Target, a bacterial PpiC domain-containing protein: MLAGEMRARYILVETEASARKILEKMAQGADFSQLAQQLSIAPNAKQGGDLGFFGPGELMPEIEEVVVKLKVGELSPVVELPVGYIVVQRLN

Starting minibinder: MTEPERAVVREAEGSSIDQLKDLFAFYYGELRESKDPEERRELAAFLLLIRDERGRKQLAARAQ

Computed backbone of the complex, before any changes:
């Protein structure tokens, strides 16, 4: 892992309401990876939504701007994208 | 998954990490120029497919 690299995972769903329910479940102690596998429509759902490691400029700016503000382990609010709504968790 | 999305997956699976970086930059450039909501949705979907494959390859390589 290079200096300055981050890691994150996300769950993509079709509606804002579904994304808010994910935040509620996480507040109740749910496992992010299991929620991703069960609910995410993203291509990486089977891998728990894992984005791997990335540096500046390597993600869609809408996602990167949110991740850089998160502390390690912290969840984003609901983020709207052209493809739907995401919740992102910073891992590194 | 649409046929264009399946084509992007096949291309991404056959690409190196460096090639995936270039592919991402290309489609992100397209997204920045697009004003059509349906096109923007499709391009954003391509970017997620490409990013997912890059993450998968990177993590697999680092696990070795």
């Amino acid at each position: 892992m290079l200096a300055g690299e981050m890691r994150a995972r996300y769950i993509l769903v079709e509606t804002e309401a579904s994304a808010r329910k994910i935040l509620e479940k996480m507040a109740q102690g749910a496992d992010f990876s299991q929620l991703a596998q069960q609910l995410s429509i993203a291509p990486n759902a089977k891998q728990g939504g894992d984005l791997g490691f990335f540096g500046p400029g390597e993600l869609m700016p809408e996602i990167e701007e949110v991740v850089v503000k998160l502390k390690v382990g912290e969840l984003s609010p609901v983020v709207e994208l052209p493809v739907g709504y995401i919740v992102v968790q910073r891992l590194n | 998954m649409t046929e264009p999305e399946r084509a992007v997956v096949r291309e991404a699976e056959g690409s190196s990490i460096d090639q995936l970086k270039d592919l991402f930059a290309f489609y992100y450039g397209e997204l920045r120029e697009s004003k059509d909501p349906e096109e923007r949705r499709e391009l954003a979907a391509f970017l997620l497919l490409i990013r997912d494959e890059r993450g998968r390859k990177q993590l697999a390589a680092r696990a070795q």

All structures here are computed, and the effect of each mutation is inferred from those predictions rather than measured.

## Variant 1: F24I

The binder's Phe24, in its second helix, rests against the target's Leu59 and Met60. What does F24I do?

The predicted effect is strongly negative, so the starting design remains the running best. Ile24 loses both contacts and only grazes the target's Glu58. Isoleucine is hydrophobic too, but probably too short to reach the patch that the ring covers.

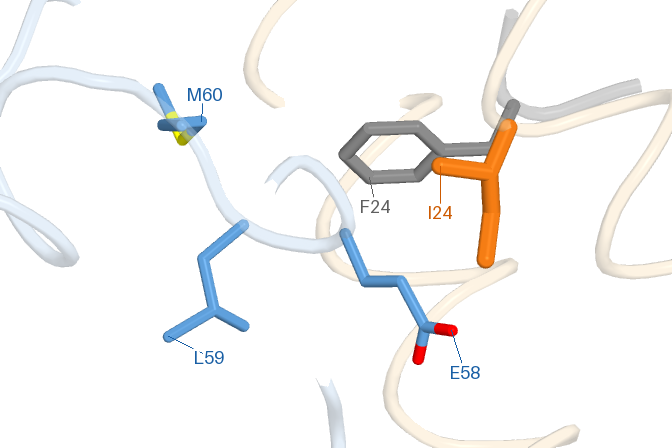
F24I near the target's Glu58, Leu59 and Met60, with the old side chain gray, the new one orange and target residues blue. Here and below, any dashes link polar atoms that lie close in one sampled model; the text counts only contacts that most of the models share.

## Variant 2: F24L

Leucine branches one carbon farther out than isoleucine. How does F24L fare in place of the ring that touches the target's Leu59 and Met60?

It is predicted to bind worse and is set aside. Leu24 also just brushes the target's Glu58. The binder's Tyr28 gains hydrogen bonds to the backbone of the target's Glu58 and Leu59, which may soften the loss, but reach again seems to be lacking.

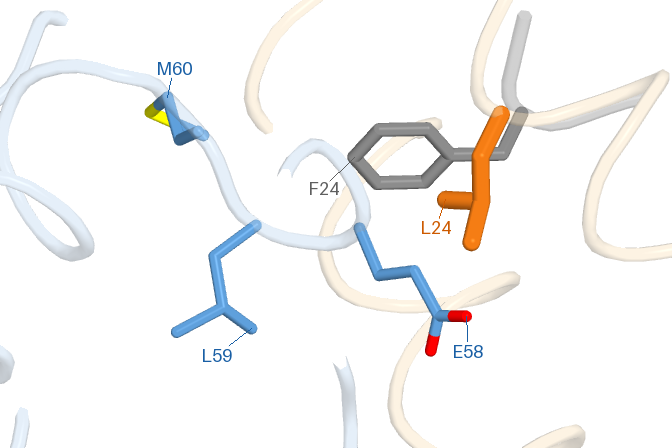
F24L beside the target's Glu58, Leu59 and Met60.

## Variant 3: D52T

In the binder's third helix, Asp52 touches the target's Pro43 and Asn44 and hydrogen-bonds to the Asn44 backbone. What follows from D52T?

The mutation is predicted to be beneficial and joins the running best. Thr52 keeps both contacts, though not the hydrogen bond. A neutral side chain with a methyl group may be easier to bury beside a proline than a charged carboxylate.

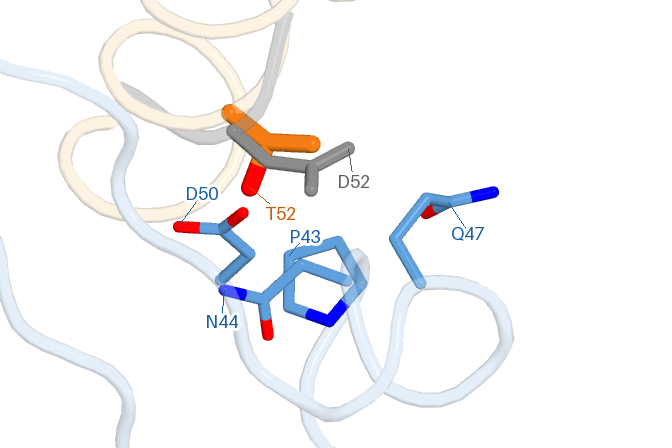
D52T with the target's Pro43, Asn44, Gln47 and Asp50.

## Variant 4: F26H/R40V/L49I

On the binder, Phe26 has no consistent target contact, Arg40 skims the target's Pro82, and Leu49 meets its Pro43. What is expected of F26H/R40V/L49I?

The combination is expected to help, and all three mutations are carried forward. Val40 settles against Pro82, Ile49 still meets Pro43, and His26 stays out of the interface. A compact nonpolar group plausibly suits the Pro82 ring, but no one mutation can be given the credit.

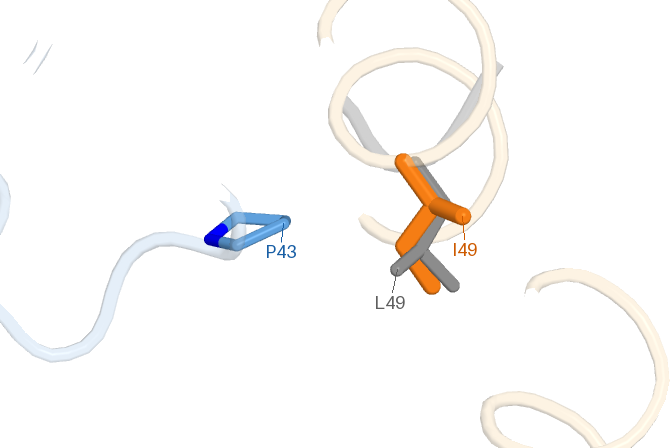
L49I next to the target's Pro43.

## Variant 5: R41I/L48F

The binder's Arg41 lies along the target's Pro82 and Val83, and its Leu48 touches the target's Pro43. How does R41I/L48F compare with the running best?

It is predicted to bind much worse and is dropped. Phe48 reaches the target's Tyr10, Pro43, Met60, Ile63, Leu81, Val83 and Ile86, while Ile41 keeps only Pro82. The binder's Ile49 leaves Pro43, and its Arg51 loses a salt bridge to the target's Glu58. The ring may shift the helix despite its added contacts, though the loss of Arg41 could also be responsible.

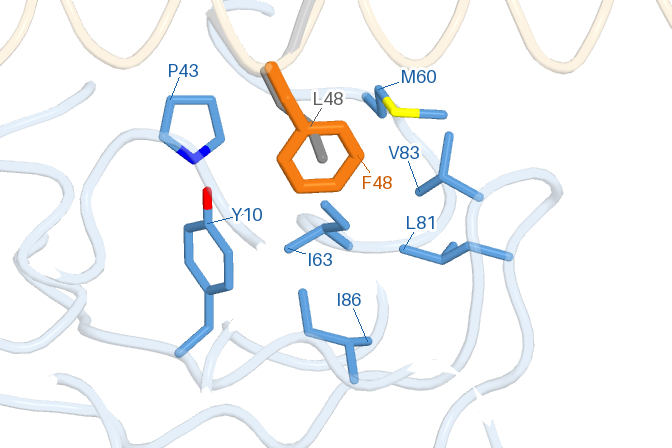
L48F among the target's Tyr10, Pro43, Met60, Ile63, Leu81, Val83 and Ile86.

## Variant 6: R54K/Q58T

The binder's Arg54 forms a salt bridge with the target's Glu58, while the binder's Gln58 touches the target's Phe53 and hydrogen-bonds to its backbone. What does R54K/Q58T change?

The pair is predicted to be neutral, and the running best stands. Lys54 hardly reaches Glu58, but Thr58 preserves the hydrogen bond. The binder's Arg62 trades its salt bridge with the target's Glu5 for a hydrogen bond to the target's Gly4 backbone, and Arg51 gains contact with the target's Leu51. Gains and losses may roughly cancel.

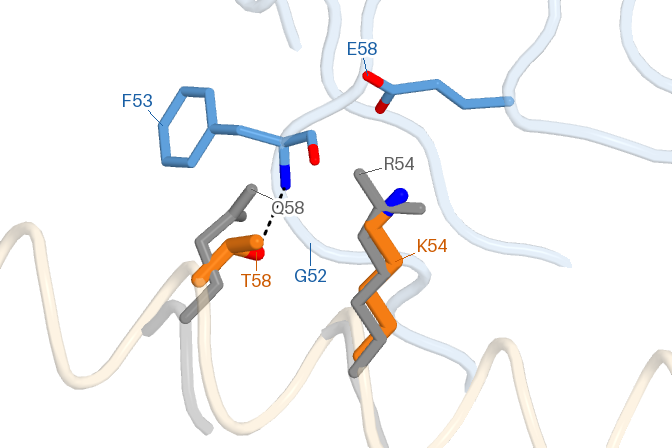
R54K/Q58T by the target's Gly52, Phe53 and Glu58.

## Variant 7: F24E/I49F/R51N

The binder's Phe24 now covers the target's Glu58, Leu59 and Met60, and its Ile49 touches Pro43. Its Arg51 pairs with Glu58, touches Leu59 and hydrogen-bonds to the backbone of the target's Leu51 and Phe53. What comes of F24E/I49F/R51N?

The variant is expected to hurt badly and is not kept. Glu24 gives up the hydrophobic patch and puts a negative charge beside Glu58, a likely source of repulsion. Asn51 bonds to the backbone of Glu58 and Met60 instead of its old partners, while Phe49 retains Pro43. Their separate effects are unknown.

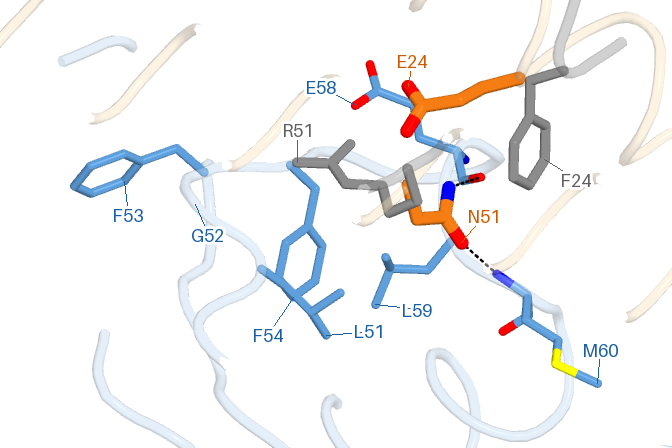
F24E and R51N near the target's Leu51, Phe53, Glu58, Leu59 and Met60.

## Variant 8: R41W/R62G

The binder's Arg41 contacts the target's Pro82 and Val83. Near the far end of the same helix, Arg62 lies on the target's Phe53 and forms a salt bridge with its Glu5. What happens with R41W/R62G?

The predicted effect is severely negative, and both arginines stay. The variant cannot be placed reliably on the target, so contacts offer no explanation. In general, tryptophan needs considerable room, while glycine removes side-chain interactions and tends to destabilize helices.

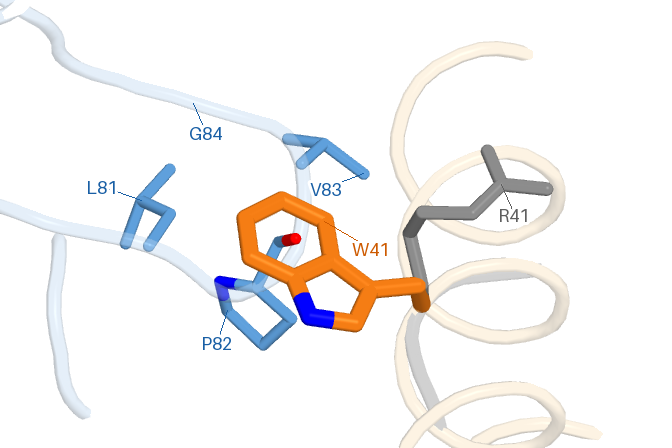
R41W, laid onto the earlier design's pose, near the target's Leu81, Pro82, Val83 and Gly84.

## Variant 9: Y28Q/R51K

The binder's Tyr28 leans on the target's Pro61, and its Arg51 engages the target's Glu58, Leu59 and the backbone of Leu51 and Phe53. What is the effect of Y28Q/R51K?

This variant is predicted to bind better and becomes the running best. Gln28 only skims the target. Lys51 keeps both backbone hydrogen bonds and nestles against the target's Leu51, Phe54 and Leu59. It gives up the salt bridge to Glu58, but the binder's Lys21 forms one. The slimmer lysine may fit better here, although neither mutation is tried alone.

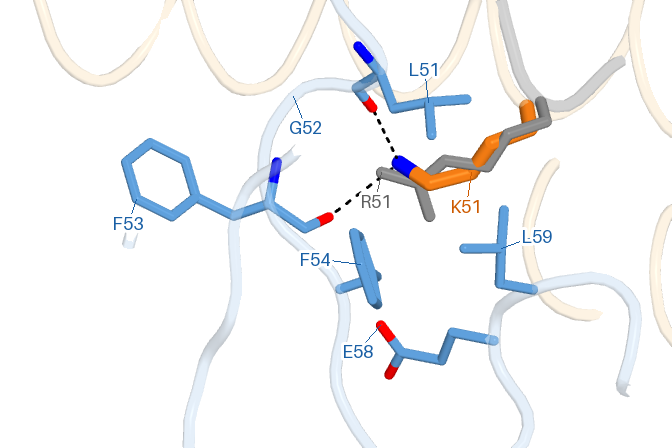
R51K with the target's Leu51, Phe53, Phe54, Glu58 and Leu59.

## Variant 10: R62Y

The binder's Arg62 offers a charge to the target's Glu5 and a flat surface to its Phe53. How does R62Y perform?

It is predicted to be highly deleterious and is discarded. Tyr62 loses both partners and merely brushes the target's Leu2, and the binder's Lys21 parts from the target's Glu58. A rigid, neutral ring seems a poor substitute for a flexible, charged chain.

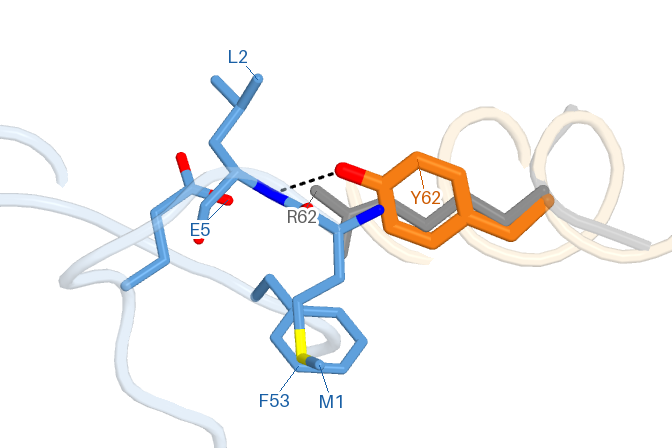
R62Y near the target's Met1, Leu2, Glu5 and Phe53.

## Variant 11: F24H/L59I/R62Y

The binder's Phe24 spans the target's Glu58 through Met60, its Leu59 meets the target's Arg7, Gly52 and Phe53, and its Arg62 engages Glu5 and Phe53. What about F24H/L59I/R62Y?

Predicted binding is far worse, leaving the running best unchanged. His24 retains only the target's Leu59, and Ile59 makes only glancing contacts. Tyr62 touches Phe53 and hydrogen-bonds to the target's Met1 backbone, but forms no salt bridge. Since R62Y alone is expected to hurt greatly, the cost of the other two is unclear.

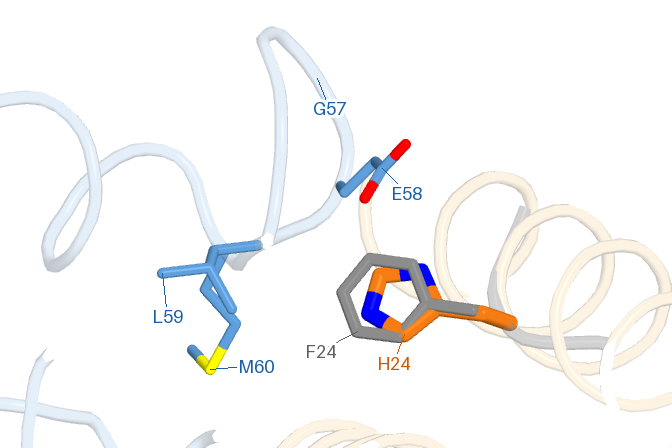
F24H beside the target's Gly57, Glu58, Leu59 and Met60.

## Variant 12: F24M

Methionine is long, flexible and nonpolar. What does F24M do where the binder's ring covers the target's Glu58, Leu59 and Met60?

The predicted effect is strongly negative, so Phe24 stays. Met24 only grazes Glu58, while the binder's Leu47 and Leu48 lose the target's Met60 and Pro43, respectively. Length alone seems insufficient, which suggests that the ring's broad face matters too.

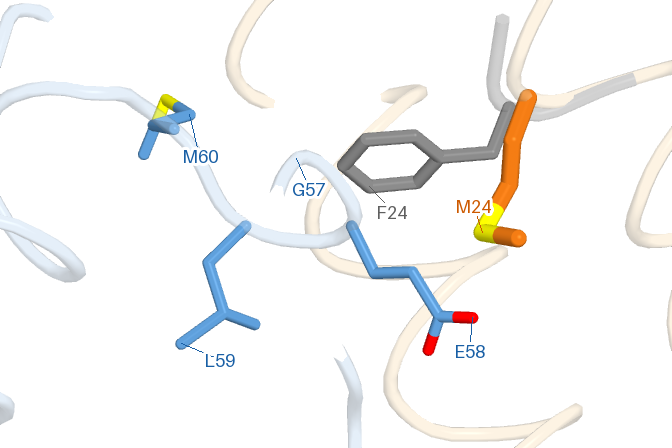
F24M beside the target's Gly57, Glu58, Leu59 and Met60.

## Variant 13: A45V/R54H/G55N

The binder's Ala45 lightly touches the target's Val83, its Arg54 pairs with the target's Glu58, and its Gly55 skims the target's Leu51 and Gly52. How does A45V/R54H/G55N fare?

It is expected to hurt considerably and is not adopted. Val45 and Asn55 make firmer contact with Val83 and Leu51, respectively, but His54 has no lasting partner, and the binder's Lys51 loses both backbone hydrogen bonds. Added bulk at position 55 may hold the helix away from the target, though the mutations' effects cannot be separated.

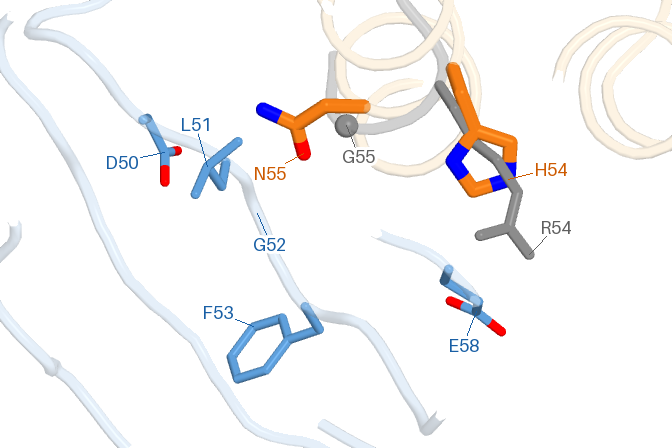
R54H and G55N with the target's Asp50, Leu51, Gly52, Phe53 and Glu58.

## Variant 14: R62M

The binder's Arg62 contacts the target's Glu5 and Phe53. What results from R62M, which offers a long, uncharged chain?

The mutation is predicted to be deleterious and is left behind. Met62 still lies against Phe53 but cannot form the salt bridge. A flexible chain apparently does part of arginine's job, which may explain why methionine costs less than tyrosine.

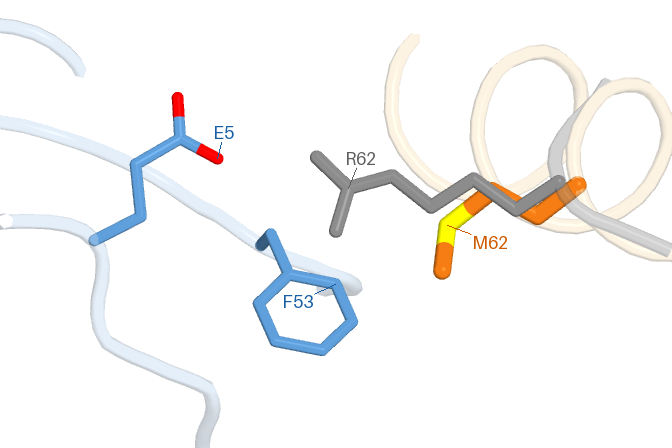
R62M with the target's Glu5 and Phe53.

## Variant 15: R62W

What does R62W do, putting the largest aromatic side chain where the binder's Arg62 meets the target's Glu5 and Phe53?

It is predicted to bind much worse, and Arg62 remains. Trp62 abandons both partners for the target's Met1, and the binder's Lys21 again loses its salt bridge to the target's Glu58. As with tyrosine, both shape and lack of charge probably count against it.

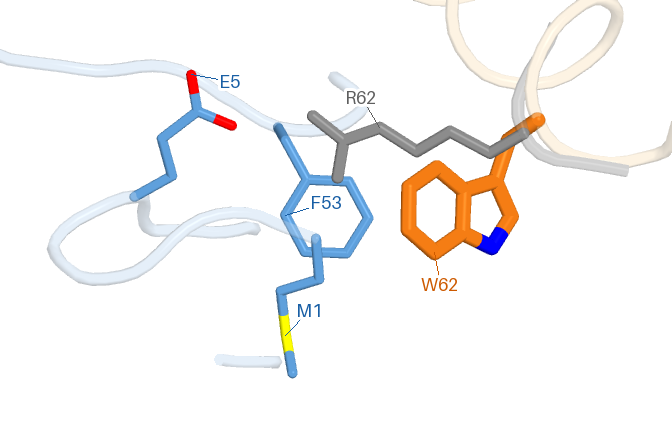
R62W near the target's Met1, Glu5 and Phe53.

## Variant 16: K21N/K51V

The binder's Lys21 pairs with the target's Glu58. Its Lys51 hydrogen-bonds to the backbone of the target's Leu51 and Phe53 and touches Leu51, Phe54 and Leu59. What is the outcome of K21N/K51V?

The predicted effect is negative, so both lysines stay. Asn21 has no regular contact, and Val51 keeps Leu51 and Leu59 but has no side-chain hydrogen-bond donor. The binder's Arg54 also swaps its salt bridge with Glu58 for a backbone hydrogen bond. Any of these lost polar interactions could contribute.

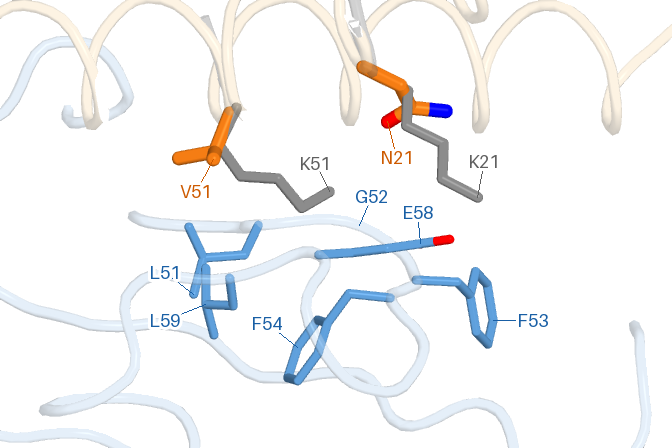
K21N/K51V with the target's Leu51, Phe53, Phe54, Glu58 and Leu59.

## Variant 17: V40I/A45I/K51S

The binder's Val40 touches the target's Pro82, its Ala45 skims the target's Val83, and its Lys51 reaches the backbone of the target's Leu51 and Phe53. How does V40I/A45I/K51S compare?

It is expected to hurt and is not carried forward. Ile40 holds Pro82 and Ile45 presses against Val83, but Ser51 makes only faint contacts. Serine is probably too short to supply lysine's hydrogen bonds, though it is not tested alone.

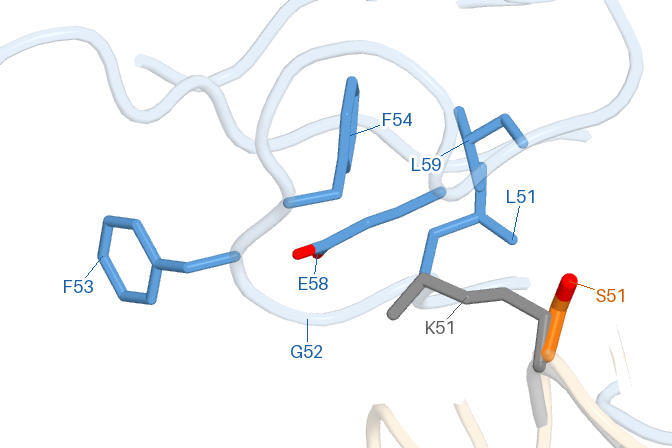
K51S near the target's Leu51, Phe53, Phe54, Glu58 and Leu59.

## The final design and what the target favors

The overall best is variant 9, which carries F26H/Y28Q/R40V/L49I/R51K/D52T. It is predicted to bind far better than the starting design, with a confidently modelled interface.

Final sequence: MTEPERAVVREAEGSSIDQLKDLFAHYQGELRESKDPEEVRELAAFLLIIKTERGRKQLAARAQ

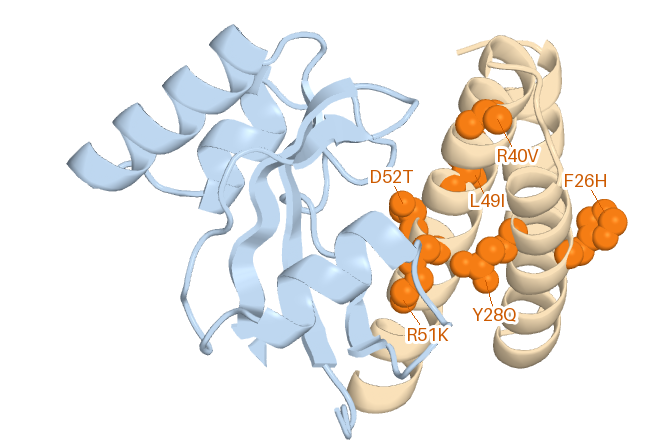
The final complex, with the target pale blue, the binder pale orange and side chains that differ from the start as orange spheres.

The predictions favor phenylalanine at binder position 24, over the target's Leu59 and Met60, and arginine at 62, against the target's Glu5 and Phe53. Every single substitution tried at either position is expected to hurt. At 51, they favor a long, positively charged donor that reaches the backbone of the target's Leu51 and Phe53, with lysine in the best design. The binder's Lys21 and Arg54 complement the target's Glu58, although the Arg54 salt bridge appears dispensable in one variant.

Beside the target's Pro43 and Asn44, neutral threonine is favored over aspartate at binder position 52. The remaining contacts are mostly nonpolar and less well tested: the binder's Leu47, Leu48 and Ile49 cover the target's Met60 and Pro43, its Val40, Arg41 and Ala44 cover Pro82 and Val83, and its Leu59 lies over Arg7, Gly52 and Phe53.

The predictions argue against non-aromatic replacements at binder position 24 and uncharged residues at 62, especially aromatic ones. On weaker evidence from combined mutations, they also discourage short side chains at 51, negative charge near the target's Glu58, and extra bulk at binder positions 48 or 55, even when it adds contacts.